Antibody replacements at a cerato-platanin surface

The target is a cerato-platanin from Boletales, a member of a family of small secreted fungal proteins. The site spans helices, strands and loops, and mixes acidic side chains with nonpolar patches and exposed backbone.

Target sequence: MKFTTVFVALATFSLHAFALNGPVEVTYNTIYDNPDTPLSATACSNGDNGLQTKGFQTLGDLPTFPFVGGIPGLTWNSPYCGSCWQLSYTSGTTTNTVYVTAVDGAWSFNLSQEAMDTLTGGLAVEKGTVTAVATQVDPSVCGM

Starting antibody Fv: VH: EVQLVQSGPELKKPGASVKVSCKASGYTFTSGTINWVRQAPGQGLEWMGWIMVGIGKPTYADDFKGRFVFSLDTSVSTAYLQISSLKAEDTAVYYCERGRRFENWGQGTLVTVSS VL: DIQVTQSPSSLSASVGDRVTITCITSTDVIGSRNWYQQKPGKVPKLLISGAFRLQPGVPSRFSGSGSGTDFTLTISSLQPEDVATYYCLQTFAGIATFGQGTKVEIK

The predicted pose of the binder on its target:
Amino acid sequence: MKFTTVFVALATFSLHAFALNGPVEVTYNTIYDNPDTPLSATACSNGDNGLQTKGFQTLGDLPTFPFVGGIPGLTWNSPYCGSCWQLSYTSGTTTNTVYVTAVDGAWSFNLSQEAMDTLTGGLAVEKGTVTAVATQVDPSVCGM
Amino acid sequence: EVQLVQSGPELKKPGASVKVSCKASGYTFTSGTINWVRQAPGQGLEWMGWIMVGIGKPTYADDFKGRFVFSLDTSVSTAYLQISSLKAEDTAVYYCERGRRFENWGQGTLVTVSS
Amino acid sequence: DIQVTQSPSSLSASVGDRVTITCITSTDVIGSRNWYQQKPGKVPKLLISGAFRLQPGVPSRFSGSGSGTDFTLTISSLQPEDVATYYCLQTFAGIATFGQGTKVEIK
Repeated sequence: MKFTTVFVALATFSLHAFALNGPVEVTYNTIYDNPDTPLSATACSNGDNGLQTKGFQTLGDLPTFPFVGGIPGLTWNSPYCGSCWQLSYTSGTTTNTVYVTAVDGAWSFNLSQEAMDTLTGGLAVEKGTVTAVATQVDPSVCGM
Repeated sequence: EVQLVQSGPELKKPGASVKVSCKASGYTFTSGTINWVRQAPGQGLEWMGWIMVGIGKPTYADDFKGRFVFSLDTSVSTAYLQISSLKAEDTAVYYCERGRRFENWGQGTLVTVSS
Repeated sequence: DIQVTQSPSSLSASVGDRVTITCITSTDVIGSRNWYQQKPGKVPKLLISGAFRLQPGVPSRFSGSGSGTDFTLTISSLQPEDVATYYCLQTFAGIATFGQGTKVEIK
């Protein structure tokens, strides 16, 4: 009874993060290229896990800016606010790897255009959407 | 308009200390970082490190751990670079920079160290 | 530490020539990669951000490219006002590394 319910709840929270590791859809939105975009406009605004609570006010304040974006399933005050994600994209024999800080929720890994151009070798606009391999890494890799 | 205005040129003897100031305006000073960049005469740009203004936490590049100290006075929106035990090789222009995309630079402060 | 190697250290070219400057990083970790122009006695000016993005007000003869550890600045037709020293920069997690610089002169 309680044991099954506890595992389902814990698995849901833990699986949410682990479910993001692996192949993911990557898109871009230029709102994440703007250093003045306020964190109050993101899911990682206030609250104990928010980024404003940790002393950041705008996207430009984050160590990896403009390598920032939204990730699937991140909601207001998510414990994944400020999490660090390795994204690897392979085209032919070339693999590009970037590290992005999660600041928002989105349907996809929704990055700044600069981050997606870096990932794709300048092809963010042309491609619109790509598949990359995401791996959550320690926040210190993003300077968090 | 973002501006970073630095203190004037300094002429010092070896062994002395210098404190370069960088006064910021046109943005919320406590939001973000200030970088320090050195350029010796005829040489390239060299990143010295940064200070996170909101919490006052400096990070120094490896070659600048020791005699170089970053500090702040947020009441006057000013960042400082202090260099102690000056050597002739410290002769350079020192820039402060806002830290976003390295696009807002102070005008530079020439520090000359000679006998 | 990530090192950035910029080449050539200097070049001399004629007005109208195509000029290419290259930076190579010591690792395959890719950060934000920028190009700067610095004239004597002046502060560096950002030309290209994120390897590809030409800044407002920068002439279209300037362009950038990048793949893997390599990124380049190209001036398609060198002009007299382009005489300067050019620097690349890579930033990663707040850490910044400049290339050594390329002094560009007119023959």

Binder residues carry the label HC (heavy chain) or LC (light chain) and are numbered sequentially along each chain; unlabelled residues belong to the target. All structures and binding effects here are computed, and none is measured.

In the starting model, HC Ser31 and the HC Gly32 backbone hydrogen-bond to Asp61, and HC Met52 rests on Phe56. HC Arg101 bonds to the Asp33 backbone and forms a salt bridge with Glu114, which also accepts a hydrogen bond from LC Ser32. LC Val29 and LC Phe92 meet Tyr99, while LC Phe52 covers Asp117, Gly121 and Gly122. Each mutant is built from, and compared with, the best design so far, called the incumbent.

1. HC S31D in CDR-H1 with LC F52Y in CDR-L2 is predicted to diminish binding greatly. The original serine bonds to Asp61, and the phenylalanine lies over Asp117, Gly121 and Gly122. The mutant cannot be placed reliably, so its contacts are unknown. Aspartate might repel Asp61, or the tyrosine hydroxyl might fit poorly, but their effects cannot be separated. The starting design remains the incumbent.

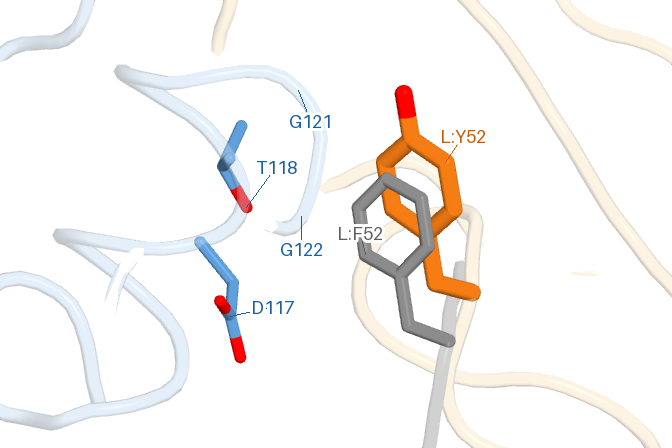
LC F52Y is shown near Asp117, Gly121 and Gly122, with the old side chain gray, the new one orange and target residues blue. The close-ups each come from a single predicted structure, whose polar contacts are dashed; only those that persist from model to model count as bonds in the text.

2. With LC G31A in CDR-L1 and LC A93Y in CDR-L3, computed binding goes down sharply. Beforehand, the glycine only grazes Phe67 and Thr118, and the alanine sits against Cys142. No dependable arrangement emerges afterwards. Both replacements add bulk, so crowding at either position is plausible. Neither is kept.

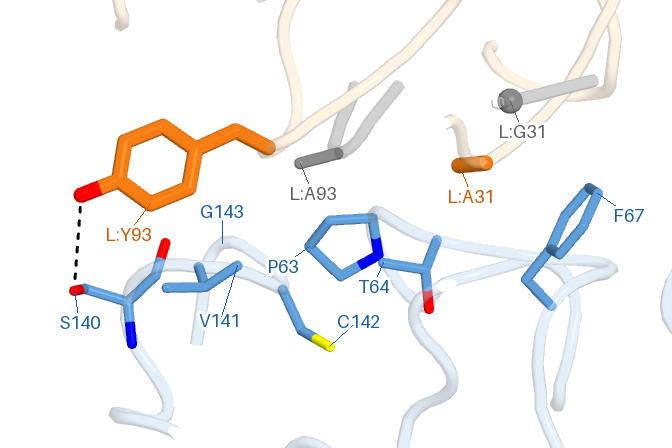
LC A93Y and LC G31A appear with Pro63, Phe67, Val141 and Cys142.

3. Pairing HC R100L in CDR-H3 with LC A93L has a negative predicted effect. The arginine lightly touches Gly60 and Asp61, whereas HC Leu100 leans on Phe65. LC Leu93 retains Cys142 and adds Val141, but neighbouring LC Phe92 loses Tyr99. The added nonpolar contact apparently fails to repay what is disturbed, although neither leucine can be blamed alone. The incumbent stands.

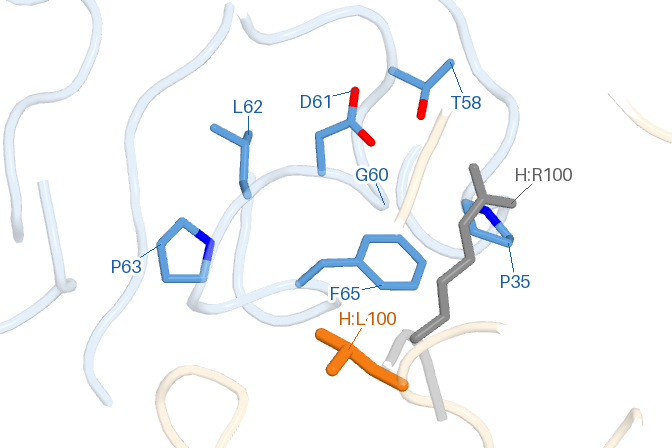
HC R100L is drawn with Gly60, Asp61, Leu62 and Phe65.

4. LC G50P in CDR-L2 with LC F92I in CDR-L3 is predicted to diminish binding. Isoleucine preserves the contact with Tyr99. Proline presses on Glu114, which glycine only brushes, and LC Ala51 joins it, while HC Arg100 gains a salt bridge to Asp61. However, LC Ser32 loses its hydrogen bond to Glu114, and LC Phe52 leaves Asp117 and Gly121. Proline's rigid backbone may reshape the loop at its neighbours' expense. The pair is dropped.

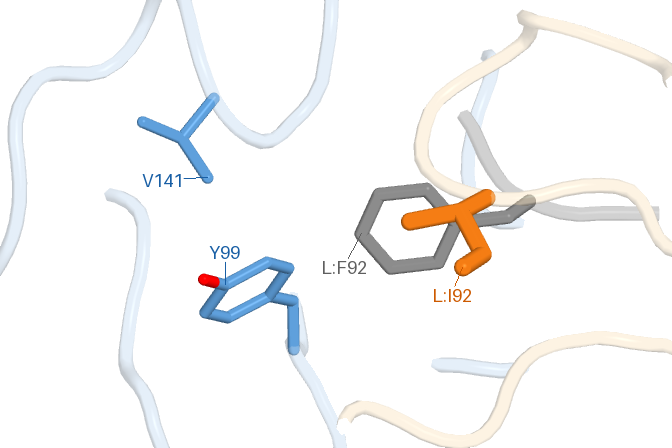
LC F92I is shown beside Tyr99 and Val141.

5. With framework replacement LC S49G and CDR-L3 replacement LC F92L, computed binding goes up. Neither residue at LC position 49 holds a steady contact, and leucine only skims Tyr99, where phenylalanine rests firmly. Elsewhere, LC Val29 gains Thr97 and Val98, and LC Arg53 meets Glu114, although LC Phe52 leaves its patch. The benefit may come from a resettling of the light chain, and cannot be assigned to either replacement. Both carry forward in the new incumbent.

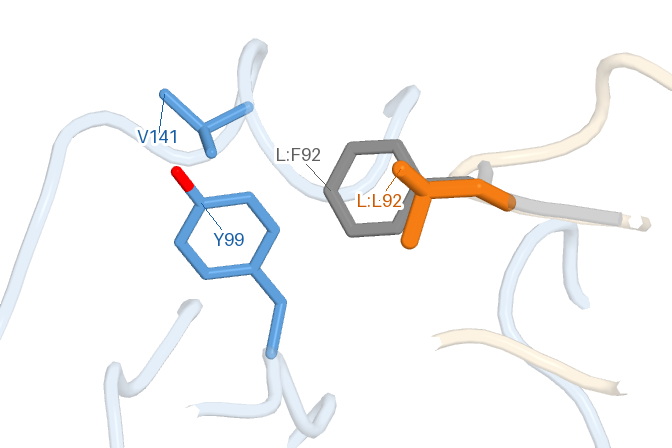
LC F92L is shown beside Tyr99 and Val141.

6. For HC G32Y in CDR-H1, the predicted effect is negative. In the current incumbent's model, glycine makes only slight contact with Asp61. Tyrosine reaches Pro35 and hydrogen-bonds to Asp36, while LC Arg53 loses Glu114. The new contacts look attractive, so the cost may lie in giving up glycine's backbone freedom or close approach. Glycine stays.

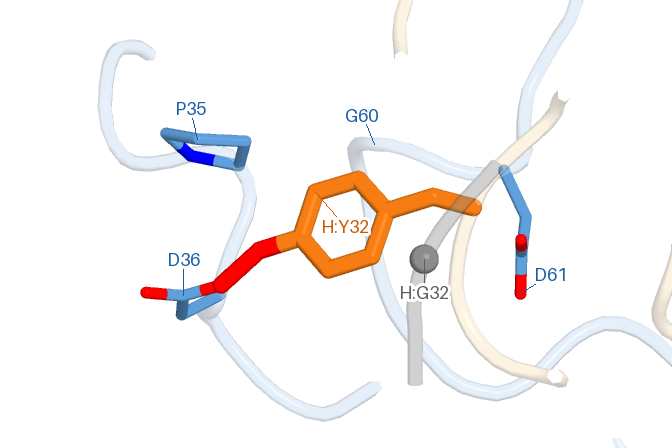
HC G32Y appears with Pro35, Asp36, Gly60 and Asp61.

7. HC R101N in CDR-H3 with LC G50L is predicted to diminish binding greatly. Arginine bonds to the Asp33 backbone, but the shorter asparagine finds no lasting partner. Leucine meets Pro66 in place of glycine's light touch on Glu114. HC Ser31 gains a bond to Asp61, and HC Arg100 engages Pro35 and Asp36, yet HC Ile55 leaves Gly55 and LC Arg53 loses a salt bridge to Asp33. Releasing Asp33 is a plausible cost, though either replacement could be responsible. Neither carries forward.

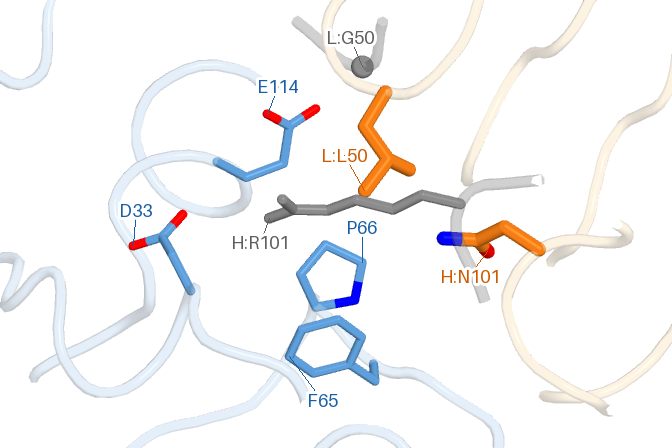
HC R101N and LC G50L are drawn with Asp33, Phe65, Pro66 and Glu114.

8. With HC G32A, computed binding goes down sharply. Alanine, like glycine, scarcely meets Asp61, but HC Arg101 loses its bond to the Asp33 backbone. Simple bulk is a poor explanation, because the much larger tyrosine costs less. The two results suggest instead that this loop depends on a geometry that glycine permits. The incumbent is unchanged.

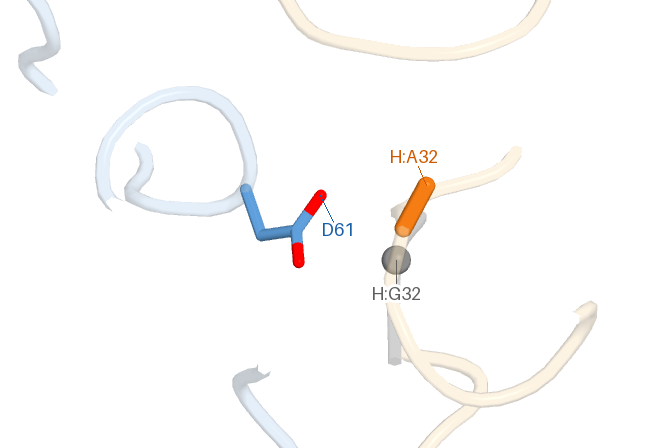
HC G32A is shown near Asp61, with the old binder laid onto the new pose.

9. LC G31E has a strongly negative predicted effect. Glycine lies just within reach of Phe67 and Thr118, and the mutant yields no trustworthy placement from which to read new contacts. Mutant 2, which includes alanine here, behaves similarly, so this position may have little room for a side chain. The glutamate is discarded.

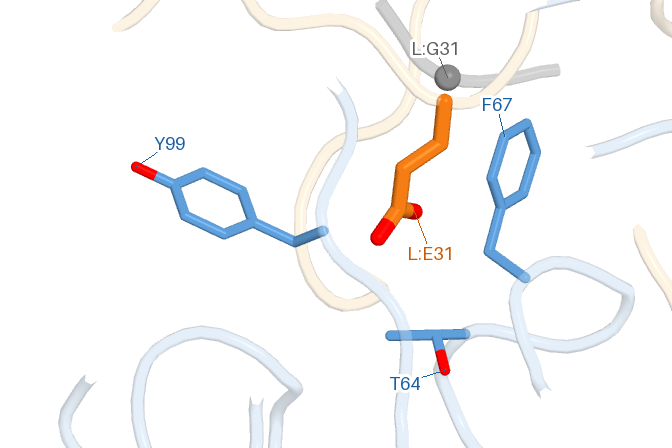
LC G31E appears with Thr64, Phe67 and Tyr99.

10. LC G50P, now alone, is predicted to diminish binding greatly. Proline turns a glancing contact with Glu114 into packing against Glu114 and Pro66. The LC Ala51 backbone bonds to Glu114, HC Ser31 bonds to Asp61, and HC Arg101 meets Pro35. In exchange, HC Arg101 loses its Asp33 bond, HC Ile55 leaves Gly55, and LC Arg53 leaves Glu114. Filling this space seems to shift contacts across both chains, and glycine is retained.

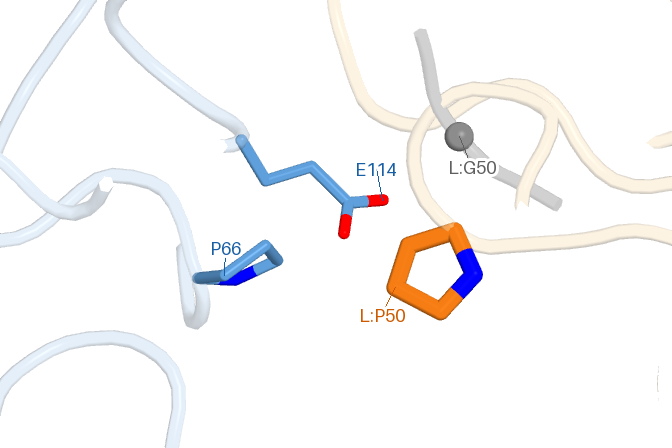
LC G50P is drawn with Pro66 and Glu114.

11. Combining LC V29I in CDR-L1 with LC G50Y sends computed binding far down. Isoleucine covers Thr97, Val98 and Tyr99 just as valine does. Tyrosine settles against Pro66 and Glu114, and the LC Ala51 and HC Ser31 bonds of mutant 10 reappear. HC Arg101 again loses its Asp33 bond, while LC Arg53 loses Asp33 and Glu114. The resemblance points to LC position 50, without clearing the isoleucine. The incumbent stands.

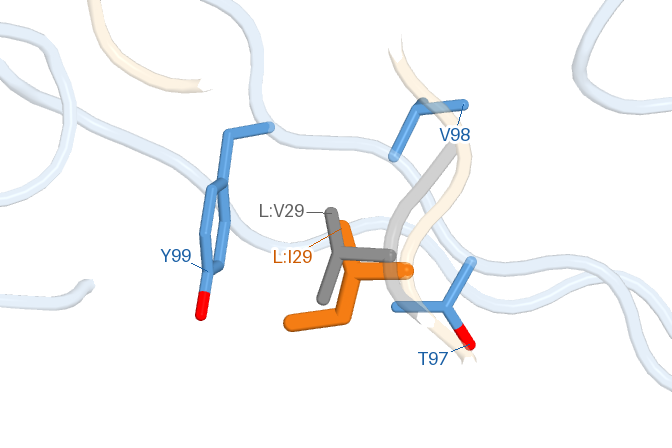
LC V29I is shown with Thr97, Val98 and Tyr99.

12. HC I55R in CDR-H2 is predicted to boost binding. Isoleucine contacts Gly55, whereas arginine extends to Phe56 as well. LC Phe52 regains Asp117, Gly121 and Gly122, although LC Arg53 loses its packing against Glu114. The new arginine shows no salt bridge, so its long, flexible side chain may help mainly through reach. This mutant becomes the incumbent.

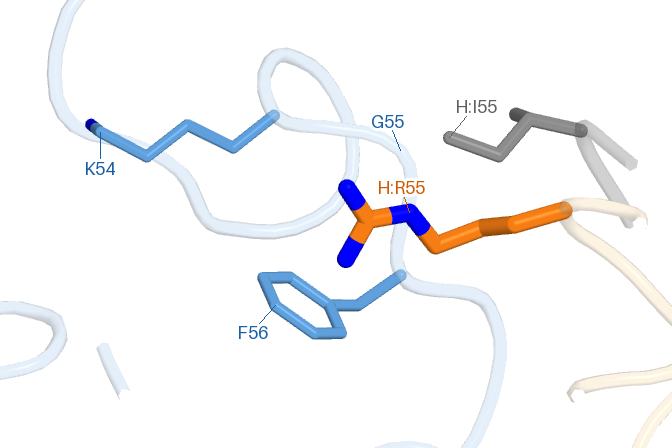
HC I55R appears with Lys54, Gly55 and Phe56.

13. HC R100H leaves computed binding about level. In this incumbent, arginine lies against Gly60 and Phe65 and hydrogen-bonds to the backbones of Gly60 and Leu62. Histidine preserves all but the Leu62 bond, suggesting that another flat, polar group can do much the same job. Arginine stays.

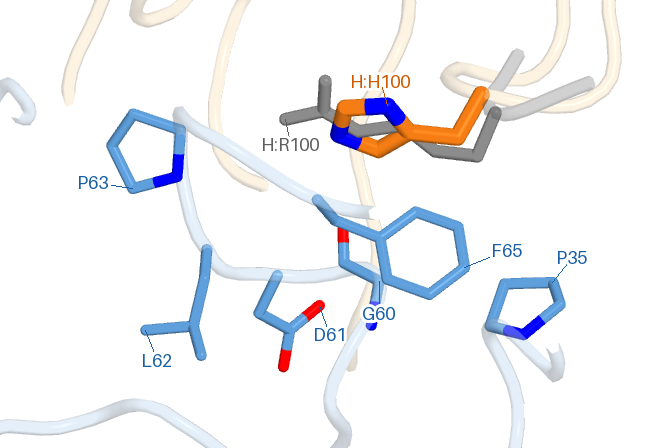
HC R100H is drawn with Gly60, Leu62 and Phe65.

14. For LC F52Q, the predicted effect is strongly negative. Phenylalanine covers Asp117, Gly121 and Gly122, whereas glutamine merely brushes Asp117 and Gly122. Framework residue LC Gly68 also loses its backbone bond to Asn96. Glycines expose flat stretches of backbone, which probably suit a nonpolar ring better than a flexible amide. Phenylalanine is kept.

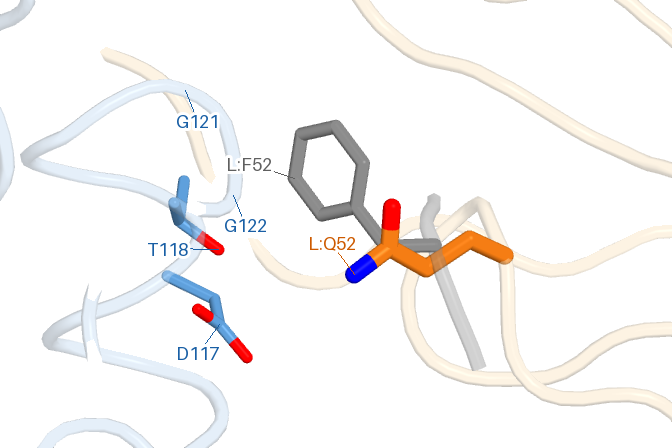
LC F52Q is shown with Asp117, Thr118, Gly121 and Gly122.

The best design overall is mutant 12, which carries HC I55R, LC S49G and LC F92L. Its predicted binding is far better than that of the starting design, and its interface is modelled with confidence.

Final sequence: VH: EVQLVQSGPELKKPGASVKVSCKASGYTFTSGTINWVRQAPGQGLEWMGWIMVGRGKPTYADDFKGRFVFSLDTSVSTAYLQISSLKAEDTAVYYCERGRRFENWGQGTLVTVSS VL: DIQVTQSPSSLSASVGDRVTITCITSTDVIGSRNWYQQKPGKVPKLLIGGAFRLQPGVPSRFSGSGSGTDFTLTISSLQPEDVATYYCLQTLAGIATFGQGTKVEIK

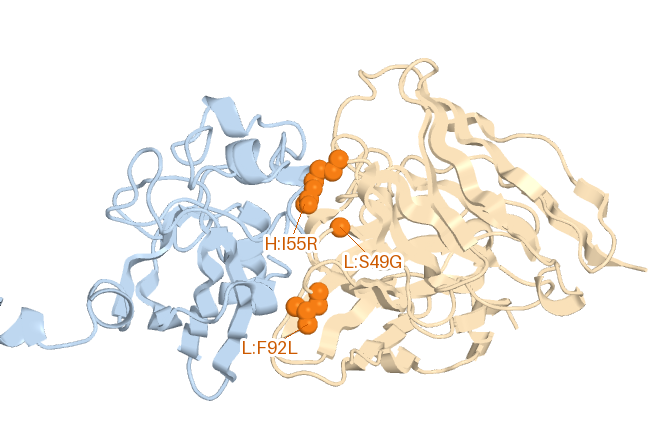
The final complex shows the target in pale blue and the binder in pale orange, with side chains that differ from the start as orange spheres.

On the heavy chain, the predictions favor long side chains that lie along the target or bond to its backbone. HC Arg55 covers Gly55 and Phe56 beside HC Met52, and arginine or histidine at HC position 100 serves Gly60 and Phe65. HC Arg101 bonds to the Asp33 backbone, a contact whose loss repeatedly accompanies large predicted declines.

On the light chain, they favor nonpolar cover: LC Val29 and LC Ile30 along the strand from Asn96 to Tyr99, LC Phe52 over Gly121 and Gly122, and small LC Ala93 at Cys142. Acidic Glu114 takes a hydrogen bond from LC Ser32 and a salt bridge from LC Arg53 in the final model. LC Gly49 and LC Leu92 are supported only as a pair.

The predictions disfavor exchanging the LC Phe52 ring for glutamine, and adding side chains at HC Gly32, LC Gly31 or LC Gly50. Every mutant that replaces one of these glycines has lower computed binding, even when it gains local contacts, so a replacement is best judged by its effect on the whole interface.